# An antibody Fv against the loop and helix of a Roadblock/LAMTOR2 domain

The surface this antibody covers consists of a short loop, with acidic and hydrophobic side chains close together, and a neighbouring helix whose largely nonpolar face is flanked by acidic residues. It belongs to a Roadblock/LAMTOR2 domain-containing protein from Oligohymenophorea.

Target sequence: MQPINDINVDEVLRGLSSVEGANGFVIFNQDCIPLKRSEKNITYEKAVHMSALVADLWNVTKKCIQRELRSADNDLEIIRIRTKAQSEYIISQQGDYTMIGIQLCGKAIEEAKQAAAAEAQAAAEAEKAKKGDKEQS

Starting Fv: VH: QVQLVQSGAEVKKPGASVKVSCKAFGYTSDDNATHWVRQAPGQGLEWVGWINPRRDKINYAQKFQGRVTMTRDTSISTAYMELSRLRSDDTAVYYCARPKDPRYSAHVWDYWGQGTMVTVSS VL: DIQMTQSPSSVSASVGDRVTIACRASQSVGTQVNWYQQRPGKAPQLLIYAADLLASGVPSRFSGSGSGTDFTLTINSLQPEDFATYYCQQYYSRPFTFGGGTKLEIK

Predicted starting complex, target first:
């Protein structure tokens, strides 16, 4: 088994964090043991659950491709799952490790941008109101 | 309530084989991993191997490779460990252990069988 | 194989004492460490998983800490039923090895 540090995990995690809409990750090994996770929003128990389910999905997907396609293009590289709330799970394997990336996409990104802009506008308006009250007094 | 019940004690001669069973009660699923651990008298715990039906995986610690076989019978919710070419230093209590629920971790072993003493003597 | 080294091998303590048991891994295991209690003649029982998470039904006087290579099991306000042997175990990589055990004796 190749140690996780041979993959330069810190560089991979930095790249994941810089992707627009990035919303979490889990890295697990061939025994479905979560080795790294975005601890801000993914608990240990959630990471274990995600690892088990994704490992099942990967194995089933790989078997289907190998049995049906039967060509040089039968080595699964990536699975991308988009949910109705426009969140995506991006799953890939490298060596004995599997990575699950979670990102917002489509209108979910735009809604997050709009909410951030509205929050910034409200903060600016509140600051203007405080300044105006002082000047009038 | 979850329970693991193991087969009774065994006395064997060197060179023989032993097959220990571990029957599971109260689980909602038949695809949970089963780990096997042994403990020689007065000694610590030693992982022997596991069978994980959910992943189609069976792995053994290197010192048992070639002498141990782990299997299961889903129709009776029973896992087995068979150890062959027994030696006197295989004398130990053999435990099965399983997680509560695969969603929490296949490697967090909430439940243990009562243990099966295997004595290897001439 | 990852070696797990426990210390001390035995400890004597009085009811009400705080006891700390250490476990060191021969290489980093992240937080993938379980702690077990084994009473004489009984199977091991899970106390702590993932280094610091309390298993269901385990009294809150038990706690775990650590990451990487150094791990600690702490028993606050020791009770008579805590007389047992304690084992750490890594589940980072196969084979899933155990520490040598720490026997806790009540004075």

All structures and outcomes here are computed predictions, and none has been confirmed by experiment. Antibody residues are marked HC or LC for the heavy or light chain, and unmarked residues belong to the target. Numbering is sequential along each chain. Each candidate is compared with the parent sequence, the best design up to that point.

## The charged contacts and the surroundings of Y44

Candidate 1 combines HC R54L, HC Y104W and LC R94K, and ranks far worse. In the parent sequence, HC R54 forms a salt bridge with D56 on the helix, LC R94 pairs with D31 in the loop, and HC Y104 grazes E45 and V48. Leucine cannot keep the D56 bridge, but the variant has no reliable placement, so the cause remains open.

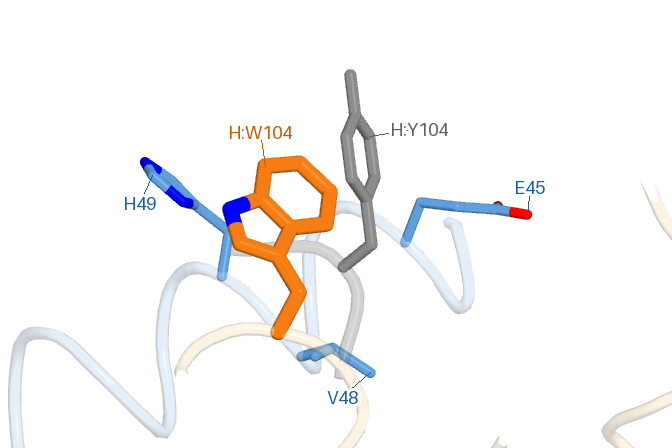
HC Y104W beside E45, V48 and H49, with the old side chain gray, the new one orange and target residues blue. These views use one predicted model apiece and draw its polar contacts as dashes; the text counts only contacts that most of the models share.

Candidate 2, with HC P102A, HC Y104F and LC Y49F, is predicted to weaken binding greatly. LC Y49 normally lies against Y44 and hydrogen bonds to E45, a bond phenylalanine cannot supply. HC P102 has no lasting target contact, though it may shape CDR-H3. The new complex is too uncertain to support either explanation.

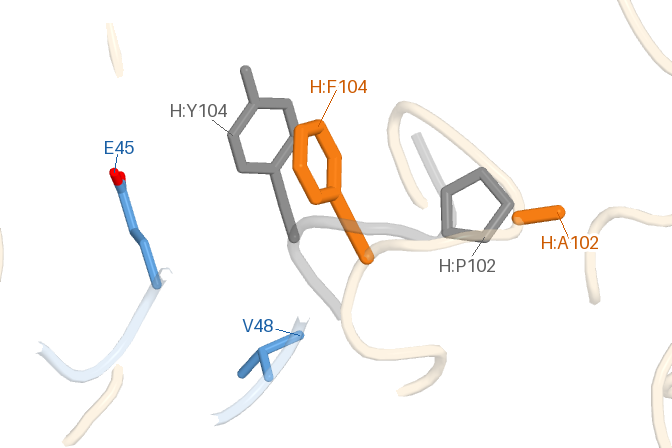
HC Y104F and HC P102A with E45 and V48.

Candidate 3 carries HC D56K and LC Y91I and ranks about the same, so neither is kept. HC D56 gives up its salt bridge with K63. LC Y91 rests on I33 and hydrogen bonds to Y44, whereas isoleucine only brushes them. A new hydrogen bond from LC Q32 to Y44 may compensate.

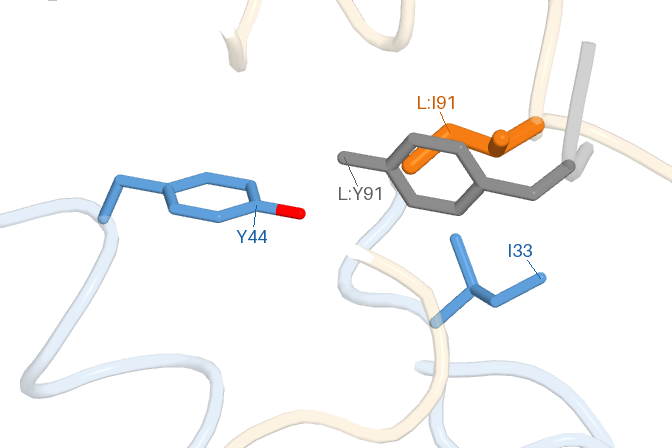
LC Y91I near I33 and Y44.

In candidate 4, LC A50M and LC Y91V are expected to reduce affinity sharply. The small LC A50 sits directly against Y44, where methionine may not fit, and valine removes the ring and hydroxyl of LC Y91. Since isoleucine is tolerated there in candidate 3, crowding by methionine is plausible, although no dependable structure shows it.

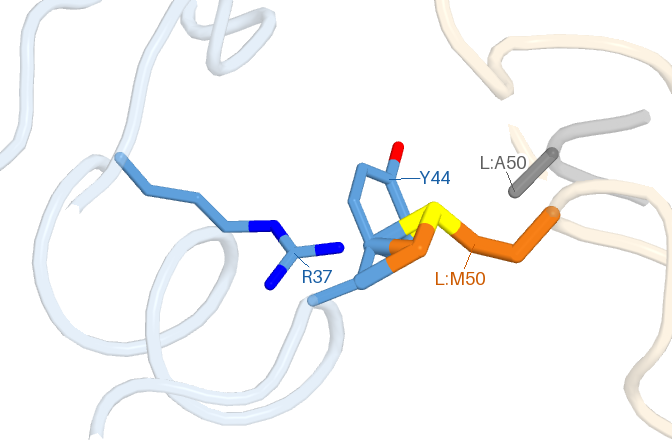
LC A50M with R37 and Y44.

## The loop around D31 and the adjoining helix

Candidate 5 introduces HC K57A, HC Y104D and LC Y92G, and ranks worse. HC K57 ordinarily pairs with D31 and hydrogen bonds to the Q30 backbone, while LC Y92 covers L35 and bonds to N29 through its own backbone. The variant's contacts are unresolved, but trimming these side chains probably loosens the hold on the loop.

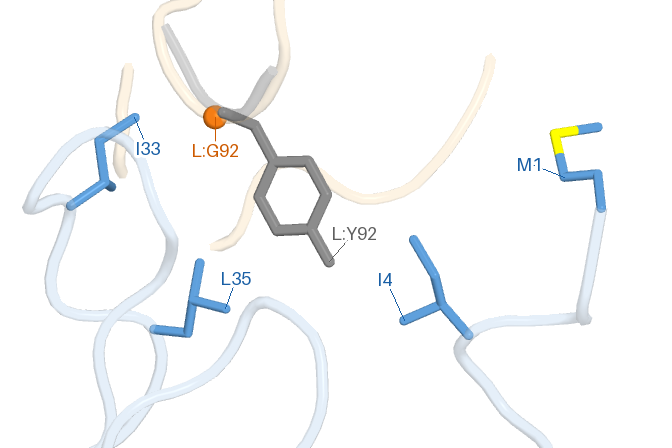
LC Y92G among M1, I4, I33 and L35.

LC A50G and LC R94L make up candidate 6, which ranks far worse. Glycine removes the methyl group facing Y44, and leucine removes a positive partner for D31. Either loss could matter, and the antibody can no longer be positioned with confidence.

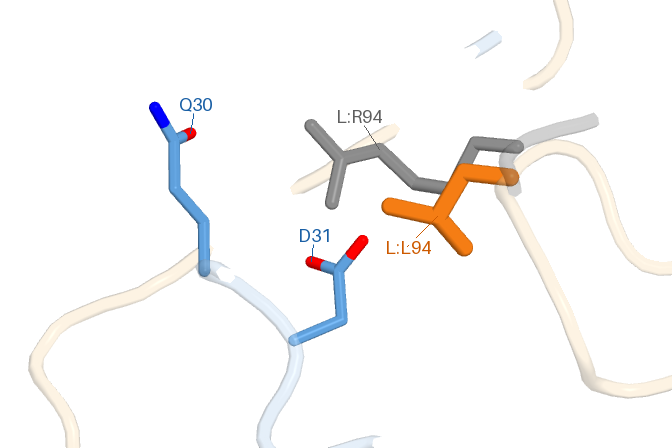
LC R94L next to Q30 and D31.

For candidate 7, HC R54Y, HC S105G and LC Y49D are predicted to weaken binding severely. They replace the side chains that meet D56, V48 and Y44, respectively. Aspartate could also repel E45, though that is inferred from the parent structure because the variant's own is unreliable.

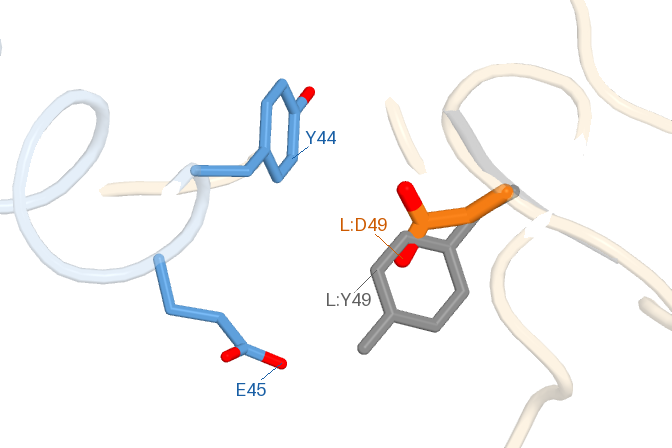
LC Y49D with Y44 and E45, the variant overlaid on the parent pose.

Candidate 8 joins HC R54Y, HC R103T and LC Y91L, and ranks much worse. The new side chains cannot reproduce the salt bridge from HC R54 to D56 or the hydrogen bond from LC Y91 to Y44. HC R103 has only glancing contact with V48 and H49 to lose. No trustworthy arrangement emerges to separate these effects.

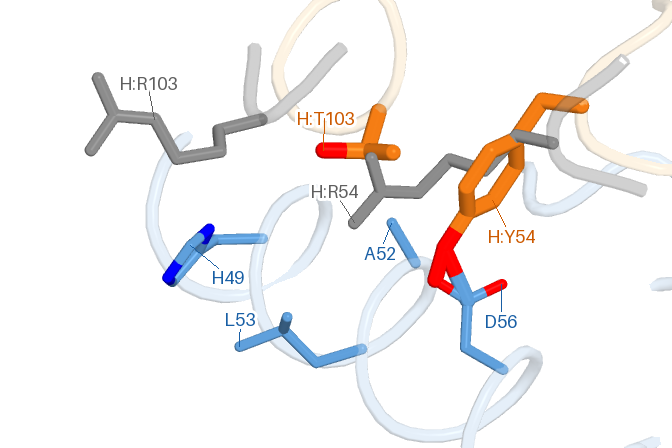
HC R54Y and HC R103T with H49, A52, L53 and D56.

With HC Y104S, LC Y91F and LC Y92R, candidate 9 leaves predicted binding essentially unchanged. HC S104 stays at the fringe, near V48 and A52. LC F91 retains I33 and LC R92 retains L35, suggesting that their packing can suffice here without the hydrogen bonds to Y44 and N29. The starting Fv remains the parent sequence.

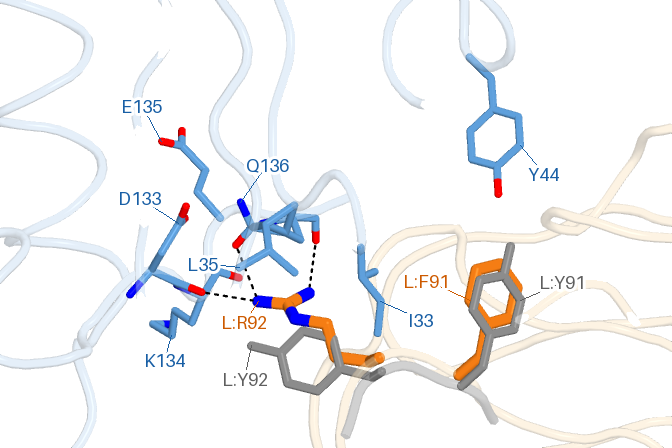
LC Y92R and LC Y91F with I33, L35, Y44 and D133 through Q136.

## Where CDR-H3 and CDR-L1 meet the target

Candidate 10 brings together HC R54Y, HC H107S and LC G30L, and ranks better. LC L30 reaches I4, L35 and K36, where glycine makes no stable contact. HC S107 gives up histidine's contacts with I33 and the D31 backbone and just skims Y44, but its neighbours settle in: HC R103 against A52, HC Y104 against E45 and HC A106 against I33. HC Y54 trades the D56 bridge for contact with A52, and HC R55 loses its hydrogen bond to the A52 backbone. The added packing seems to outweigh the polar losses, and all three substitutions are carried forward.

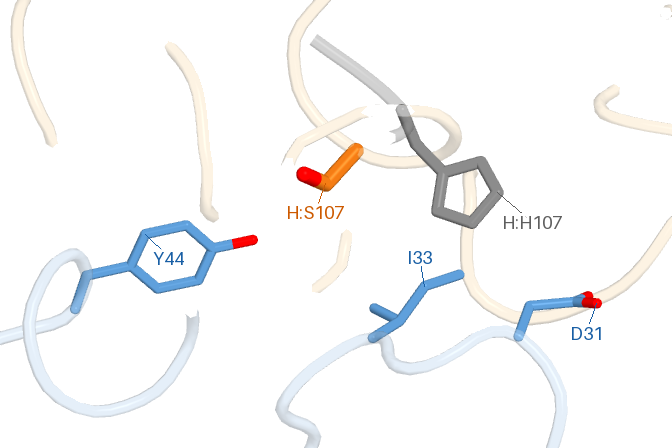
HC H107S with D31, I33 and Y44.

Candidate 11 adds HC Y104R and HC S107I and is expected to reduce affinity greatly. Arginine replaces a ring lying on E45 and V48, while isoleucine puts a branched side chain near Y44. CDR-H3 may lack room for it, but the modelled complex is too doubtful to tell.

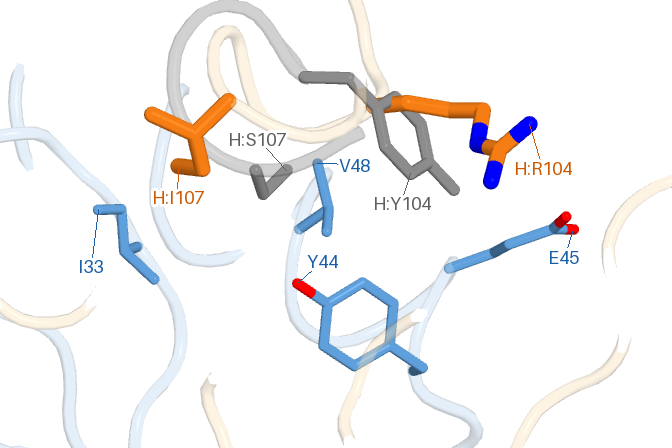
HC Y104R and HC S107I with I33, Y44, E45 and V48, the variant overlaid on the parent pose.

HC Y54R and LC L30V, in candidate 12, are predicted to strengthen binding. Arginine restores the D56 salt bridge, which probably more than repays valine's faint contact with L35 and the loss of HC Y104 packing against E45. This becomes the parent sequence. It differs from the start only by HC H107S and LC G30V, so that pair accounts for the net gain so far.

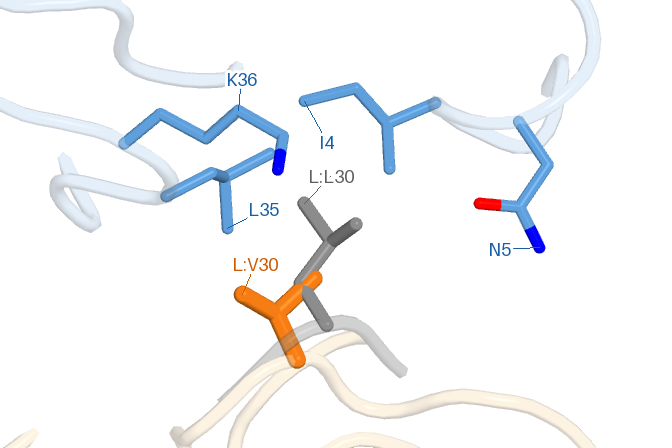
LC L30V near I4, N5, L35 and K36.

Candidate 13 carries HC R103Y and LC Q32N and is expected to enhance affinity. Tyrosine keeps arginine's contacts with H49 and A52 and extends to L53, so a broad ring appears to suit this stretch of helix. The shorter LC N32 lets go of I33 and L35 but preserves the hydrogen bond to the P34 backbone. Both substitutions enter the parent sequence, their separate contributions unknown.

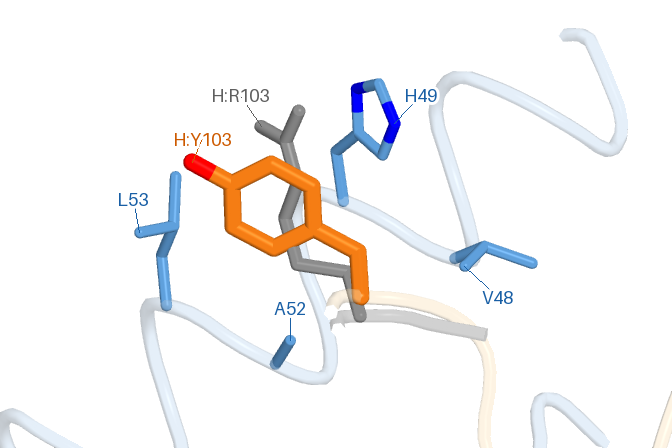
HC R103Y with V48, H49, A52 and L53.

## The helix face and the patch around I33

Candidate 14, with HC R54K, HC Y104L and LC F96R, ranks far worse. Lysine fails to hold D56 despite its charge, while leucine still meets V48. LC R96 exchanges packing against I33 for a salt bridge to D31, and HC R55 regains its bond to A52. CDR-H3, however, loses contacts with L53, Y44 and the D31 backbone, so the new polar interactions apparently cannot make up for a poorer fit.

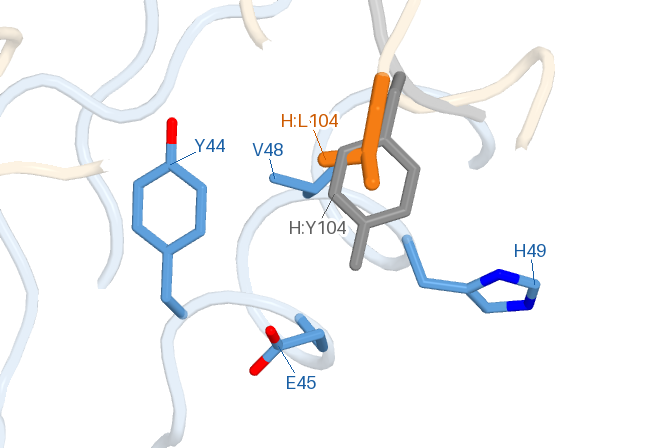
HC Y104L beside Y44, E45, V48 and H49.

In candidate 15, HC K57E, LC Y91F and LC Y92R are predicted to weaken binding markedly. Glutamate puts a negative charge beside D31 in place of a salt bridge. LC F91 loses the Y44 hydrogen bond, LC R92 loses contact with I4, and HC S105 releases the D31 backbone. Charge reversal is the likeliest cause, since candidate 9 tolerates the same LC pair, albeit in a different background.

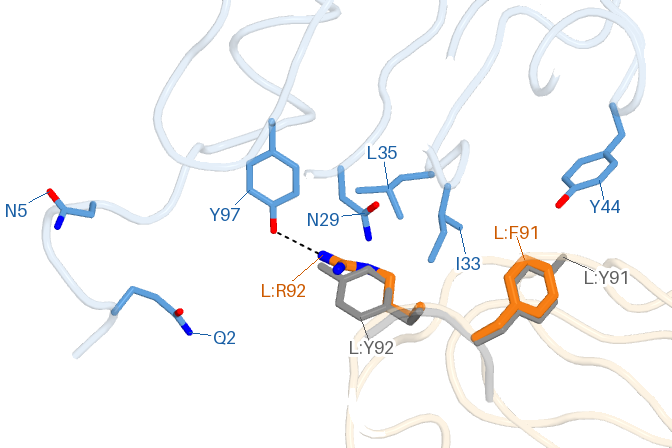
LC Y92R and LC Y91F with Q2, N5, N29, I33, L35, Y44 and Y97.

Candidate 16 pairs HC Y103L with LC Y91R and ranks much worse. Leucine keeps H49 and A52 but falls short of L53, and arginine scarcely engages I33 or Y44. Contacts from HC S105 to D31, HC S107 to Y44 and LC N32 to P34 are also lost, suggesting a wider loosening.

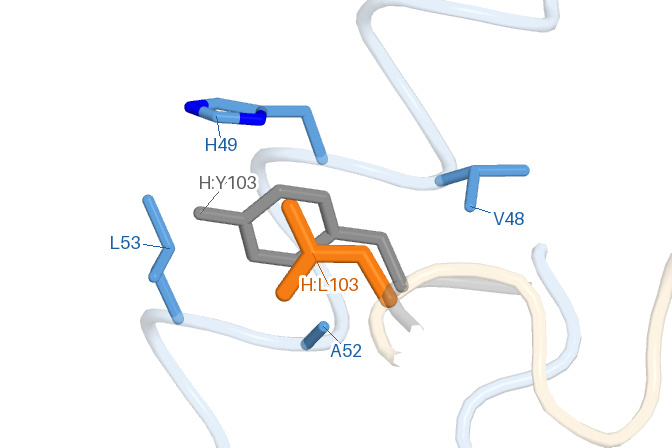
HC Y103L with V48, H49, A52 and L53.

HC S107T and LC Y91T, in candidate 17, are expected to reduce affinity. Both parent residues hydrogen bond to Y44, and neither threonine does: HC T107 leans on I33, which LC T91 hardly reaches. HC S105 also loses the D31 backbone, and LC V30 loses K36. A hydroxyl alone seems insufficient without the shape to position it.

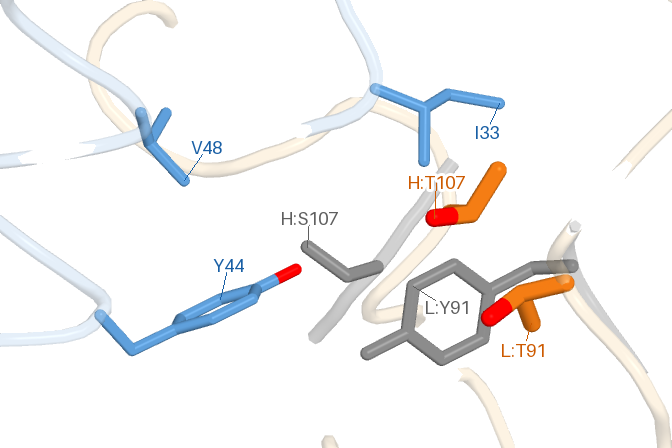
HC S107T and LC Y91T with I33, Y44 and V48.

## The whole interface

Candidate 13 is the best design overall. With HC R103Y, HC H107S, LC G30V and LC Q32N, it ranks far better than the start, and its interface is predicted with moderate confidence.

Final Fv: VH: QVQLVQSGAEVKKPGASVKVSCKAFGYTSDDNATHWVRQAPGQGLEWVGWINPRRDKINYAQKFQGRVTMTRDTSISTAYMELSRLRSDDTAVYYCARPKDPYYSASVWDYWGQGTMVTVSS VL: DIQMTQSPSSVSASVGDRVTIACRASQSVVTNVNWYQQRPGKAPQLLIYAADLLASGVPSRFSGSGSGTDFTLTINSLQPEDFATYYCQQYYSRPFTFGGGTKLEIK

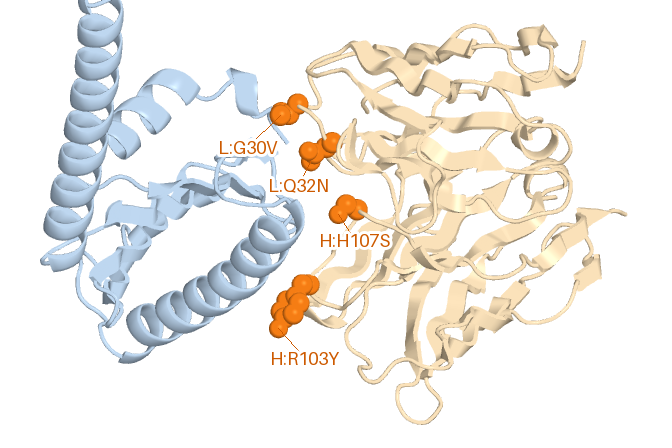
The final complex, with the target pale blue, the antibody pale orange and side chains that differ from the start as orange spheres.

The predictions favor positive charges facing the target's acids, with HC R54 and HC R55 at D56, and HC K57 and LC R94 at D31. They favor aromatic rings over the less polar surfaces: HC Y103 on H49, A52 and L53, LC Y91 and LC F96 on I33, LC Y92 on I4 and L35, and LC Y49 on Y44. Small residues at HC 107 and LC 50 suit the space beside Y44, while the light chain edge takes a modest hydrophobic side chain at LC 30 and an amide at LC 32.

The cautions come from combined substitutions and are therefore tentative. The predictions disfavor acidic residues facing D31 or E45, bulky aliphatic side chains at the small positions beside Y44, and arginine in place of the rings that cover I33.